The target was a putative pterin-4-alpha-carbinolamine dehydratase from the Terrabacteria group. The site was a largely helical surface mixing nonpolar and charged side chains, and the binder was an antibody Fv.

Target sequence: MAELLNDEEISDALTKLPTWQREGDSITRTAELASFGQAMEAVNRVAELAESVNHHPDIDIRWRNVTFRLSTHSAGGLTAKDVSLAEQIDETIDNL

Starting design: VH: EVTLKESGPALVKPTQTLTLTCTFSGFSLSTFSFGGGWIRQPPGKALEWLANISRKDRKRYNPSLKNRLTISKDTSKNQVVLTMTNMDPVDTATYYCARVIHFGFDVWGQGTMVTVSS VL: DIQMTQSPSSLSASVGDRVTITCLASEDIYLNLAWYQQKPGKAPKLLIYAADKLESGVPSRFSGSGSGTDYTLTISSLQPEDFATYYCQQSRRSLSTFGGGTKVEIK

Backbone model:
């Protein structure tokens, strides 16, 4: 089971996630897609990924701007699950 | 049921180029977000990853072999192709293709043995 | 490159035994770890993905655990069909490295 990351670990992980930023106990990325249709495709592909690992982002859809927010609620902050899923979301978006 | 099948020569001479084709059945490379990969295993030795290709042609190669490898796909034929140049007897191995998922390889072909000798 | 050190390289066990196999990564792989079973003359079969997620159709006696650089495959009660070679694989950032393998033999 993943444990809470401390502030130094989070900062280090984020140096390799330049599209993500920390907001308290969570990390977020806003992706601007080419169209609303592509935004919905991104959401659906991320949903498949999230289900496969039973770890789910909050998703906000504003036309073609999609914001993903990650946190591990059961741990009360950020864990390796959030870092792993953030990296996989980036790859998913890069493969749209 | 998803299945994969490798095809290509069983025997290759040193310095020649190996071309292997993986044919996917039971799903389409054009409609899924993952792709194909290649892994080899010399007789009695460990698995060694070679290359991956995604649906959108993002390619990744084993860094120690990247100058010898080219991976490509033909979505109309539902195929992934590996080319490996300048073959040497140390490259004798079973070559597997596999379906790439986010966290590894969930479906594997049966493998094809490639022997490199004069 | 991320190296994977898998141990032990082989082990002998009896049916019913609890078996553990470990993989150490040279750097944090953030749960990007899979386990495979391979029987002689056969292709590998995925057992565990994302460090601890059981692949569909795999018996529940198989489990994965770990985080950071240290990962473990556990077989809670070894069965006759489990005598095989096991491999770990990291896949962080779409680059893969396999461990050296662990051969599990009947005692």
């Amino acid at each position: 089971m993943a444990e809470l990351l401390n502030d130094e670990e989070i900062s280090d992980a984020l140096t390799k996630l330049p599209t993500w930023q920390r907001e308290g106990d969570s990390i977020t990325r806003t992706a601007e897609l080419a169209s609303f249709g592509q935004a919905m495709e991104a959401v659906n592909r991320v949903a498949e990924l999230a289900e496969s690992v039973n770890h789910h982002p909050d998703i906000d859809i504003r036309w073609r701007n999609v914001t993903f927010r990650l946190s591990t609620h059961s741990a009360g902050g950020l864990t390796a699950k959030d870092v792993s899923l953030a990296e996989q979301i980036d790859e998913t978006i890069d493969n749209l | 049921e998803v299945t994969l099948k490798e095809s290509g020569p069983a025997l290759v001479k040193p310095t020649q180029t190996l071309t292997l084709t993986c044919t996917f059945s039971g799903f389409s490379l054009s409609t899924f977000s993952f792709g194909g990969g290649w892994i080899r295993q010399p007789p009695g030795k460990a698995l060694e990853w070679l290359a991956n290709i995604s649906r959108k042609d993002r390619k990744r190669y084993n860094p120690s072999l990247k100058n010898r490898l080219t991976i490509s796909k033909d979505t109309s034929k539902n195929q992934v192709v590996l080319t490996m140049t300048n073959m040497d007897p140390v490259d004798t191995a079973t070559y597997y293709c596999a379906r790439v998922i986010h966290f590894g390889f969930d479906v594997w072909g049966q493998g094809t043995m490639v022997t490199v000798s004069s | 490159d991320i190296q994977m050190t898998q141990s032990p390289s082989s082990l002998s066990a009896s049916v019913g035994d609890r078996v553990t196999i470990t993989c150490l990564a040279s750097e944090d792989i953030y749960l990007n770890l899979a386990w495979y079973q391979q029987k002689p003359g056969k292709a590998p079969k995925l057992l565990i993905y994302a460090a601890d997620k059981l692949e569909s159709g795999v018996p529940s006696r198989f489990s994965g655990s770990g985080s950071g650089t240290d990962y473990t495959l556990t077989i809670s009660s070894l069965q006759p069909e489990d005598f095989a070679t096991y491999y770990c694989q990291q896949s962080r950032r779409s680059l893969s490295t396999f461990g050296g393998g662990t051969k599990v033999e009947i005692k």

All structures and changes in binding came from prediction, not measurement. Residues are numbered sequentially along each chain, not by an antibody scheme. Each step altered the incumbent, the best design so far.

## Step 1: Heavy-chain position 58

Substituting R to K at position 58, in CDR-H2, left predicted binding about the same. Arginine had rested against target D94 and N95, whereas lysine formed a salt bridge with D94. Light-chain R93 lost its bridge to target E87, perhaps offsetting the gain. The incumbent stayed.

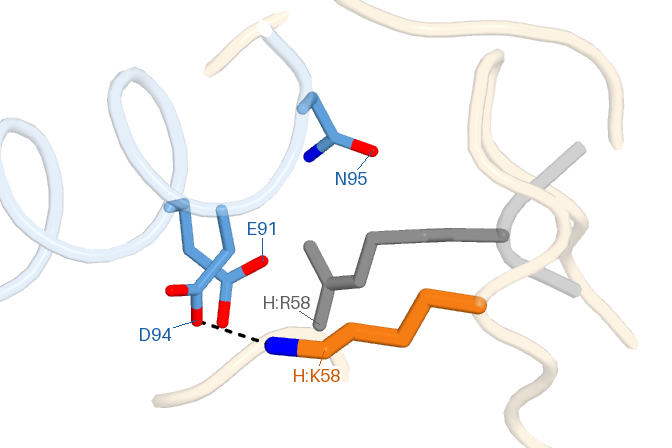
Heavy-chain R to K at position 58, with the old side chain gray, the new one orange and target E91, D94 and N95 blue. In every panel, a dashed line is a polar contact in that particular model; the text counts only contacts that most of the models share.

## Step 2: Heavy-chain position 58

With R to H at position 58, predicted binding again hardly moved. Histidine hydrogen-bonded to target N95 and the backbone of D94, but the same light-chain salt bridge disappeared. Arginine was retained.

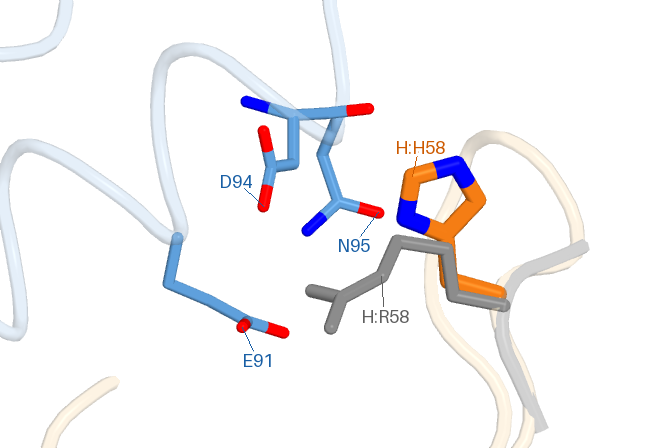
Heavy-chain R to H at position 58, near target E91, D94 and N95.

## Step 3: Heavy-chain position 103

F to S at position 103, in CDR-H3, was predicted to weaken binding greatly and was rejected. The ring had lain against target L49, V53 and Q88, while serine made no lasting contact. Neighbouring heavy-chain H102 also lost its hydrogen bonds to Q88, suggesting that the ring both covered a nonpolar patch and steadied the loop.

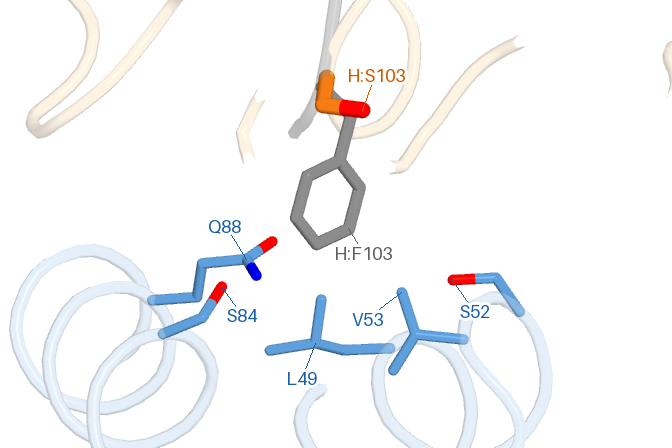
Heavy-chain F to S at position 103, with target L49, V53 and Q88.

## Step 4: Heavy-chain position 58

R to N at position 58 made little difference to predicted binding and was not kept. The shorter asparagine only grazed target D94 and N95, while heavy-chain K56 gained a hydrogen bond to the backbone of target L96. Position 58 appeared tolerant of varied polar residues.

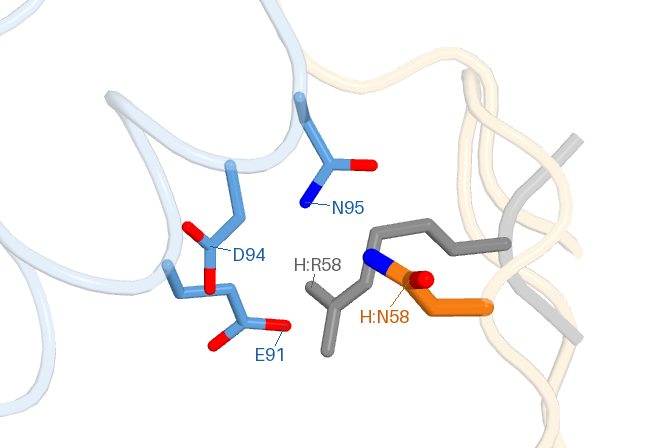
Heavy-chain R to N at position 58, beside target E91, D94 and N95.

## Step 5: Heavy-chain position 103

Changing F to Q at position 103 sharply weakened predicted binding, so phenylalanine stayed. Glutamine merely brushed target Q88 and E91, and heavy-chain H102 lost its packing and hydrogen bonds with Q88. A longer polar side chain apparently replaced the ring no better than a short one.

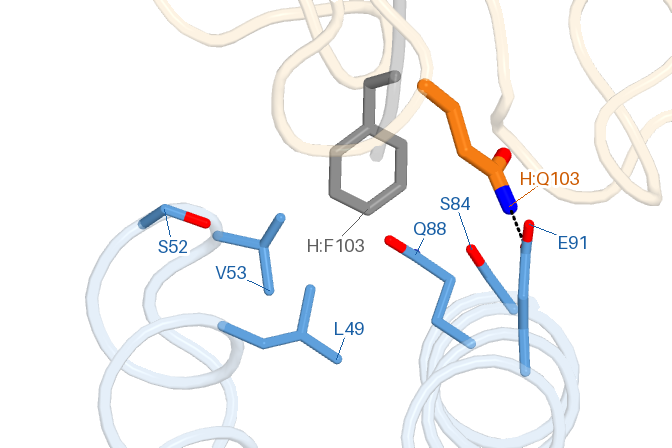
Heavy-chain F to Q at position 103, with target L49, V53, Q88 and E91.

## Step 6: Light-chain position 93

R to F at position 93, in CDR-L3, was predicted to strengthen binding and gave a new incumbent. A salt bridge with target E87 gave way to packing against K16 and E87. The ring plausibly suited their hydrocarbon stems without placing a positive charge near K16.

Shifts elsewhere may have contributed. Heavy-chain R55 and K56 gained hydrogen bonds to the backbone of target L96, and R55 left both a salt bridge with target E41 and the like charge of R45.

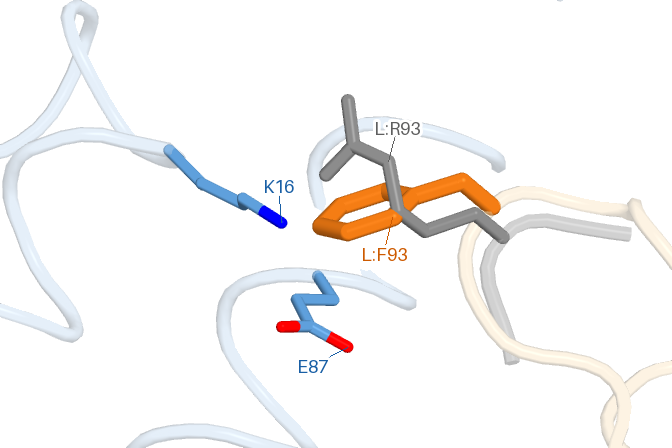
Light-chain R to F at position 93, beside target K16 and E87.

## Step 7: Light-chain position 49

The framework substitution Y to T at position 49 strengthened predicted binding and was carried forward. Tyrosine had touched target S52 and hydrogen-bonded to its backbone, whereas threonine had no stable contact, so the local change did not explain the gain. The backbone of light-chain F93 acquired a hydrogen bond to target E87, possibly reflecting a resettled interface.

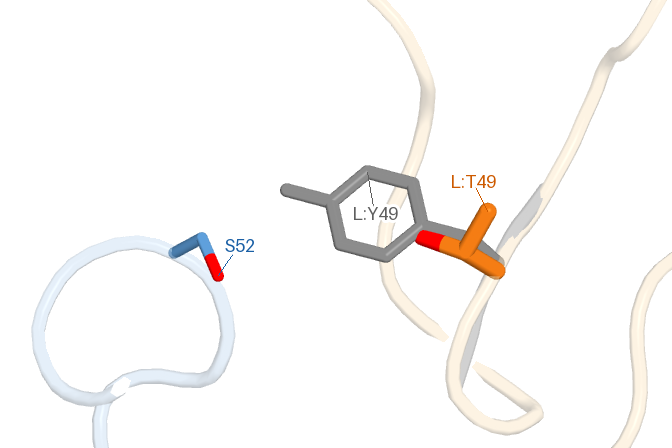
Light-chain Y to T at position 49, near target S52.

## Step 8: Heavy-chain position 58

Repeated on the new incumbent, R to K at position 58 was predicted to be roughly neutral and was not adopted. Arginine now formed salt bridges with target E91 and D94. Lysine kept only the latter, at little apparent cost.

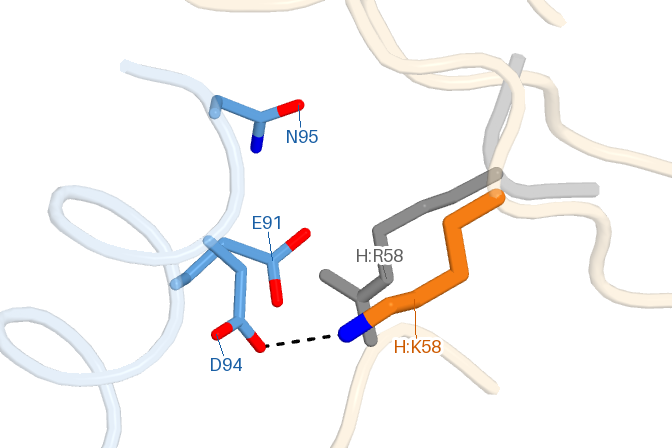
Heavy-chain R to K at position 58, with target E91, D94 and N95.

## Step 9: Light-chain position 32

N to S at position 32, in CDR-L1, was predicted to weaken binding and was dropped. The asparagine amide had hydrogen-bonded to target E87 and Q88. Serine, probably too short to do likewise, only skimmed S84 and E87, and light-chain F93 lost its backbone bond to E87.

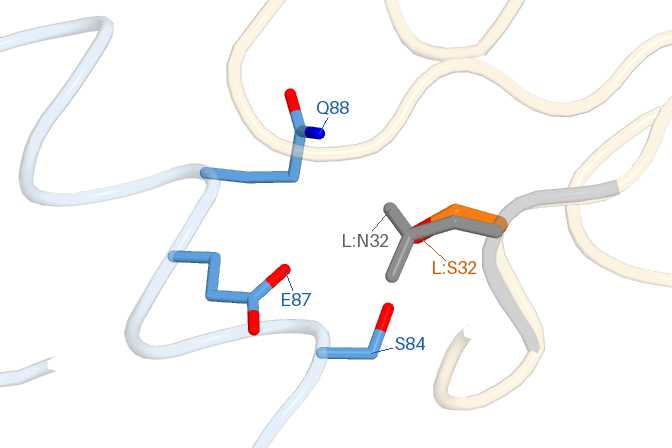
Light-chain N to S at position 32, near target S84, E87 and Q88.

## Step 10: CDR-H1, CDR-L1 and CDR-L3

Heavy-chain S to F at position 33 accompanied light-chain Y to F at position 30, R to A at position 92 and F to R at position 93. Together they weakened predicted binding, and none was kept.

Heavy-chain position 33 lost its hydrogen bond to target R45. In the light chain, A92 could not form the salt bridge to target E87, and R93 brought a positive charge beside target K16, although F30 preserved tyrosine's contacts and added target L5. No single substitution could be blamed.

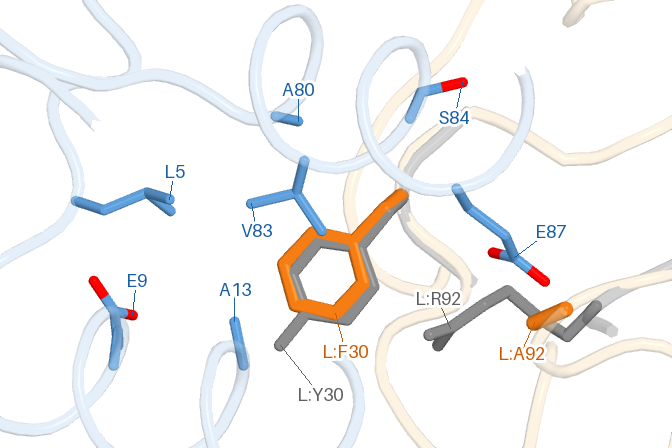
Light-chain Y to F at position 30 and R to A at position 92, with target L5, A13, A80, V83, S84 and E87.

## Step 11: CDR-H2, CDR-L1 and CDR-L3

This step combined heavy-chain R to W at position 55 and K to W at position 56 with light-chain N to L at position 32 and F to Y at position 93. Predicted binding became far weaker, and the incumbent stood.

The complex could not be modelled reliably, leaving the new contacts unknown. The first three original residues had hydrogen-bonded to target N95, L96, E87 and Q88, so bulky or nonpolar replacements may have fitted poorly.

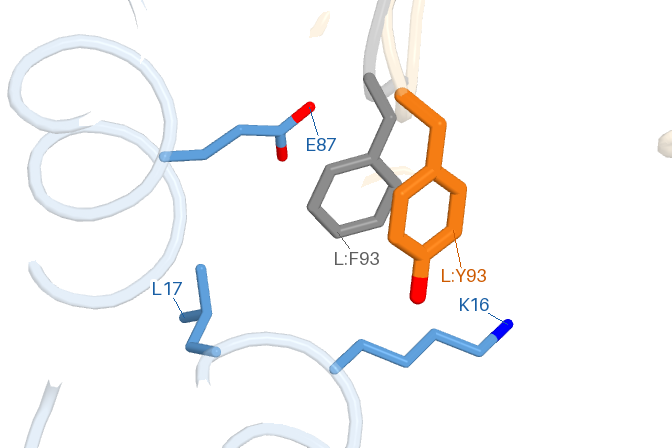
Light-chain F to Y at position 93, overlaid on the incumbent's pose beside target K16, L17 and E87.

## Step 12: Light-chain position 91

S to T at position 91, in CDR-L3, was predicted to weaken binding severely and was discarded. Serine had only grazed target E87, and threonine only grazed Q88. However, light-chain N32 lost its hydrogen bond to target Q88, light-chain F93 lost its bond to target E87, and other contacts formed. The extra methyl group may have displaced neighbouring loops, though direct contacts did not explain so large an effect.

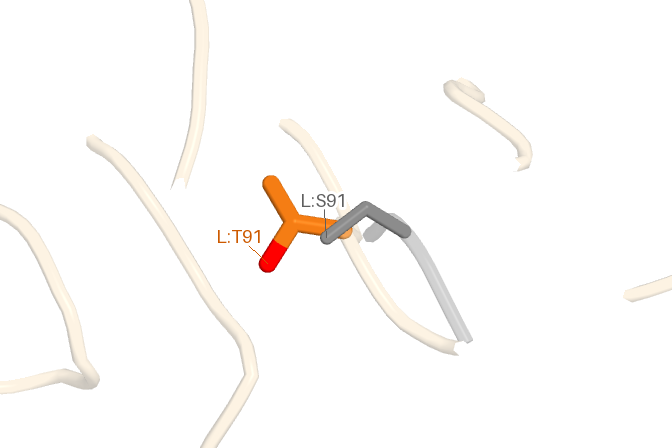
Light-chain S to T at position 91, with no target residue close enough to draw.

## Step 13: The heavy-chain CDRs

Four heavy-chain substitutions came together: F to S at position 32, S to E at position 33, R to K at position 58 and V to R at position 100. The set was predicted to strengthen binding, and all entered the incumbent.

Unlike valine, R100 reached target E91, forming a salt bridge as heavy-chain position 58 and light-chain S94 gave up their bonds to it. Heavy-chain K58 still bridged to target D94. Heavy-chain E33 lay against target R45 and hydrogen-bonded to T92, replacing serine's bond to R45, while position 32 made no steady contact before or after. Better polar pairing was a plausible cause, but the individual contributions were not separated.

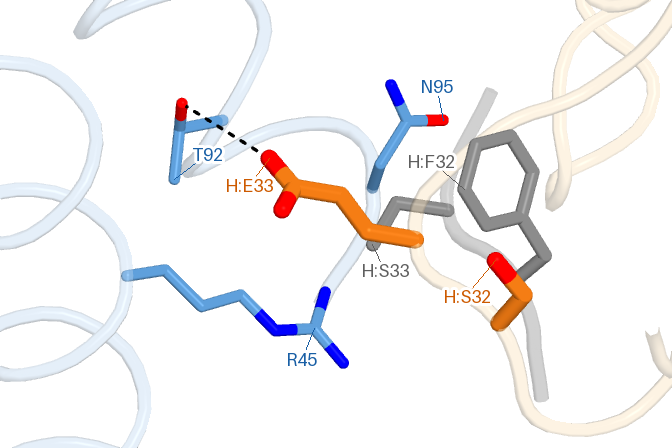
Heavy-chain S to E at position 33 and F to S at position 32, with target R45, T92 and N95.

## Step 14: Heavy-chain position 54

After S to T at position 54, in CDR-H2, predicted binding was essentially unchanged. Both hydroxyl-bearing residues hydrogen-bonded to target N95, and serine remained.

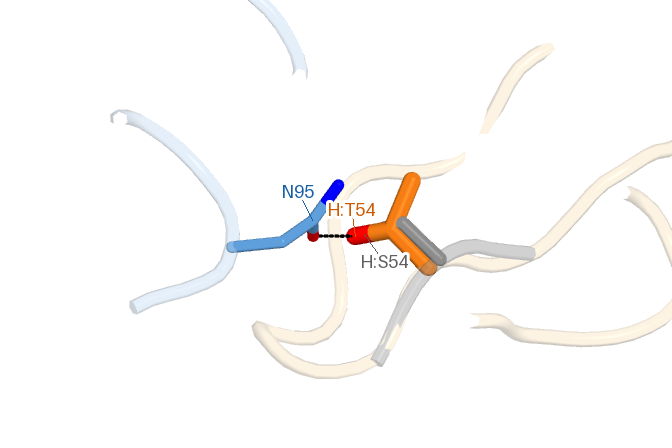
Heavy-chain S to T at position 54, beside target N95.

## Step 15: CDR-H3 and the light-chain CDRs

Heavy-chain H to F at position 102 joined light-chain N to S at position 32, K to N at position 53 and S to G at position 94. The combination greatly weakened predicted binding and was rejected.

Heavy-chain F102 still touched target L49 but lost histidine's packing and hydrogen bond with Q88. Light-chain S32, already unfavorable alone, again lacked the bonds to target E87 and Q88. Light-chain N53 traded contact with target V53 for a bond to the S52 backbone, while position 94 stayed marginal. Losing two partners of Q88 may have mattered, but this was not isolated.

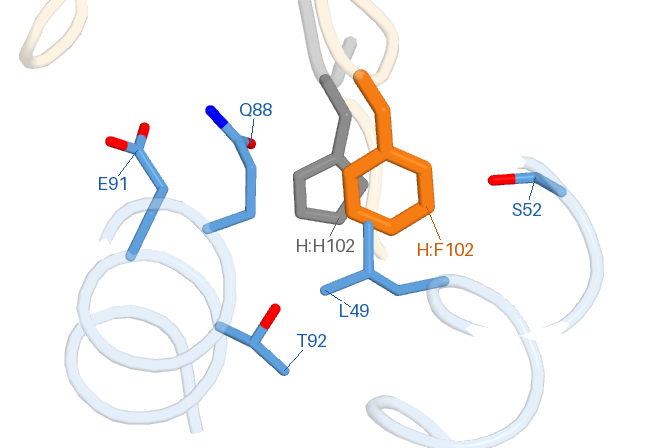
Heavy-chain H to F at position 102, with target L49 and Q88.

## The best design and its lessons

The incumbent from step 13 was best overall, with far stronger predicted binding than the start. It carried that step's heavy-chain S32, E33, K58 and R100, plus light-chain T49 and F93.

Final design: VH: EVTLKESGPALVKPTQTLTLTCTFSGFSLSTSEFGGGWIRQPPGKALEWLANISRKDKKRYNPSLKNRLTISKDTSKNQVVLTMTNMDPVDTATYYCARRIHFGFDVWGQGTMVTVSS VL: DIQMTQSPSSLSASVGDRVTITCLASEDIYLNLAWYQQKPGKAPKLLITAADKLESGVPSRFSGSGSGTDYTLTISSLQPEDFATYYCQQSRFSLSTFGGGTKVEIK

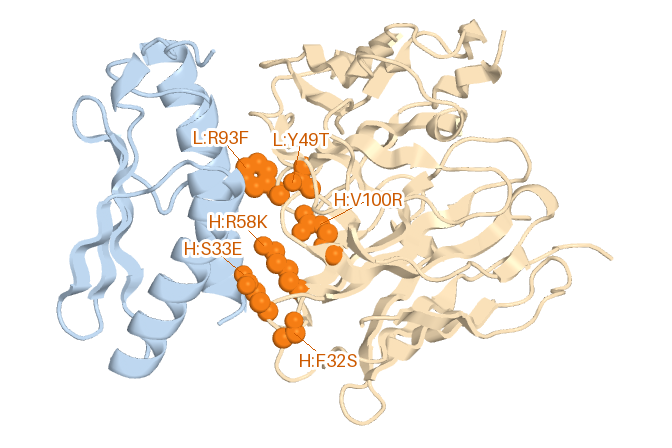
The final complex, with the target pale blue, the binder pale orange and side chains differing from the start as orange spheres.

The predictions favored aromatic packing combined with polar bonds to target E87 and Q88. Single substitutions supported phenylalanine at heavy-chain position 103 against target V53 and Q88, phenylalanine at light-chain position 93 against target K16, L17 and E87, and asparagine at light-chain position 32 for the hydrogen bonds.

Less direct evidence favored heavy-chain H102 at target Q88, heavy-chain E33 near target R45 and T92, a ring at light-chain position 30, and arginines at heavy-chain position 100 and light-chain position 92 opposite target E91 and E87. Heavy-chain positions 54 and 58 tolerated the polar alternatives tried, and light-chain position 49 did better with threonine than tyrosine.

The predictions disfavored polar replacements for heavy-chain F103, shortening light-chain N32, branching at light-chain position 91, and exchanging several hydrogen-bonding residues for hydrophobic ones at once.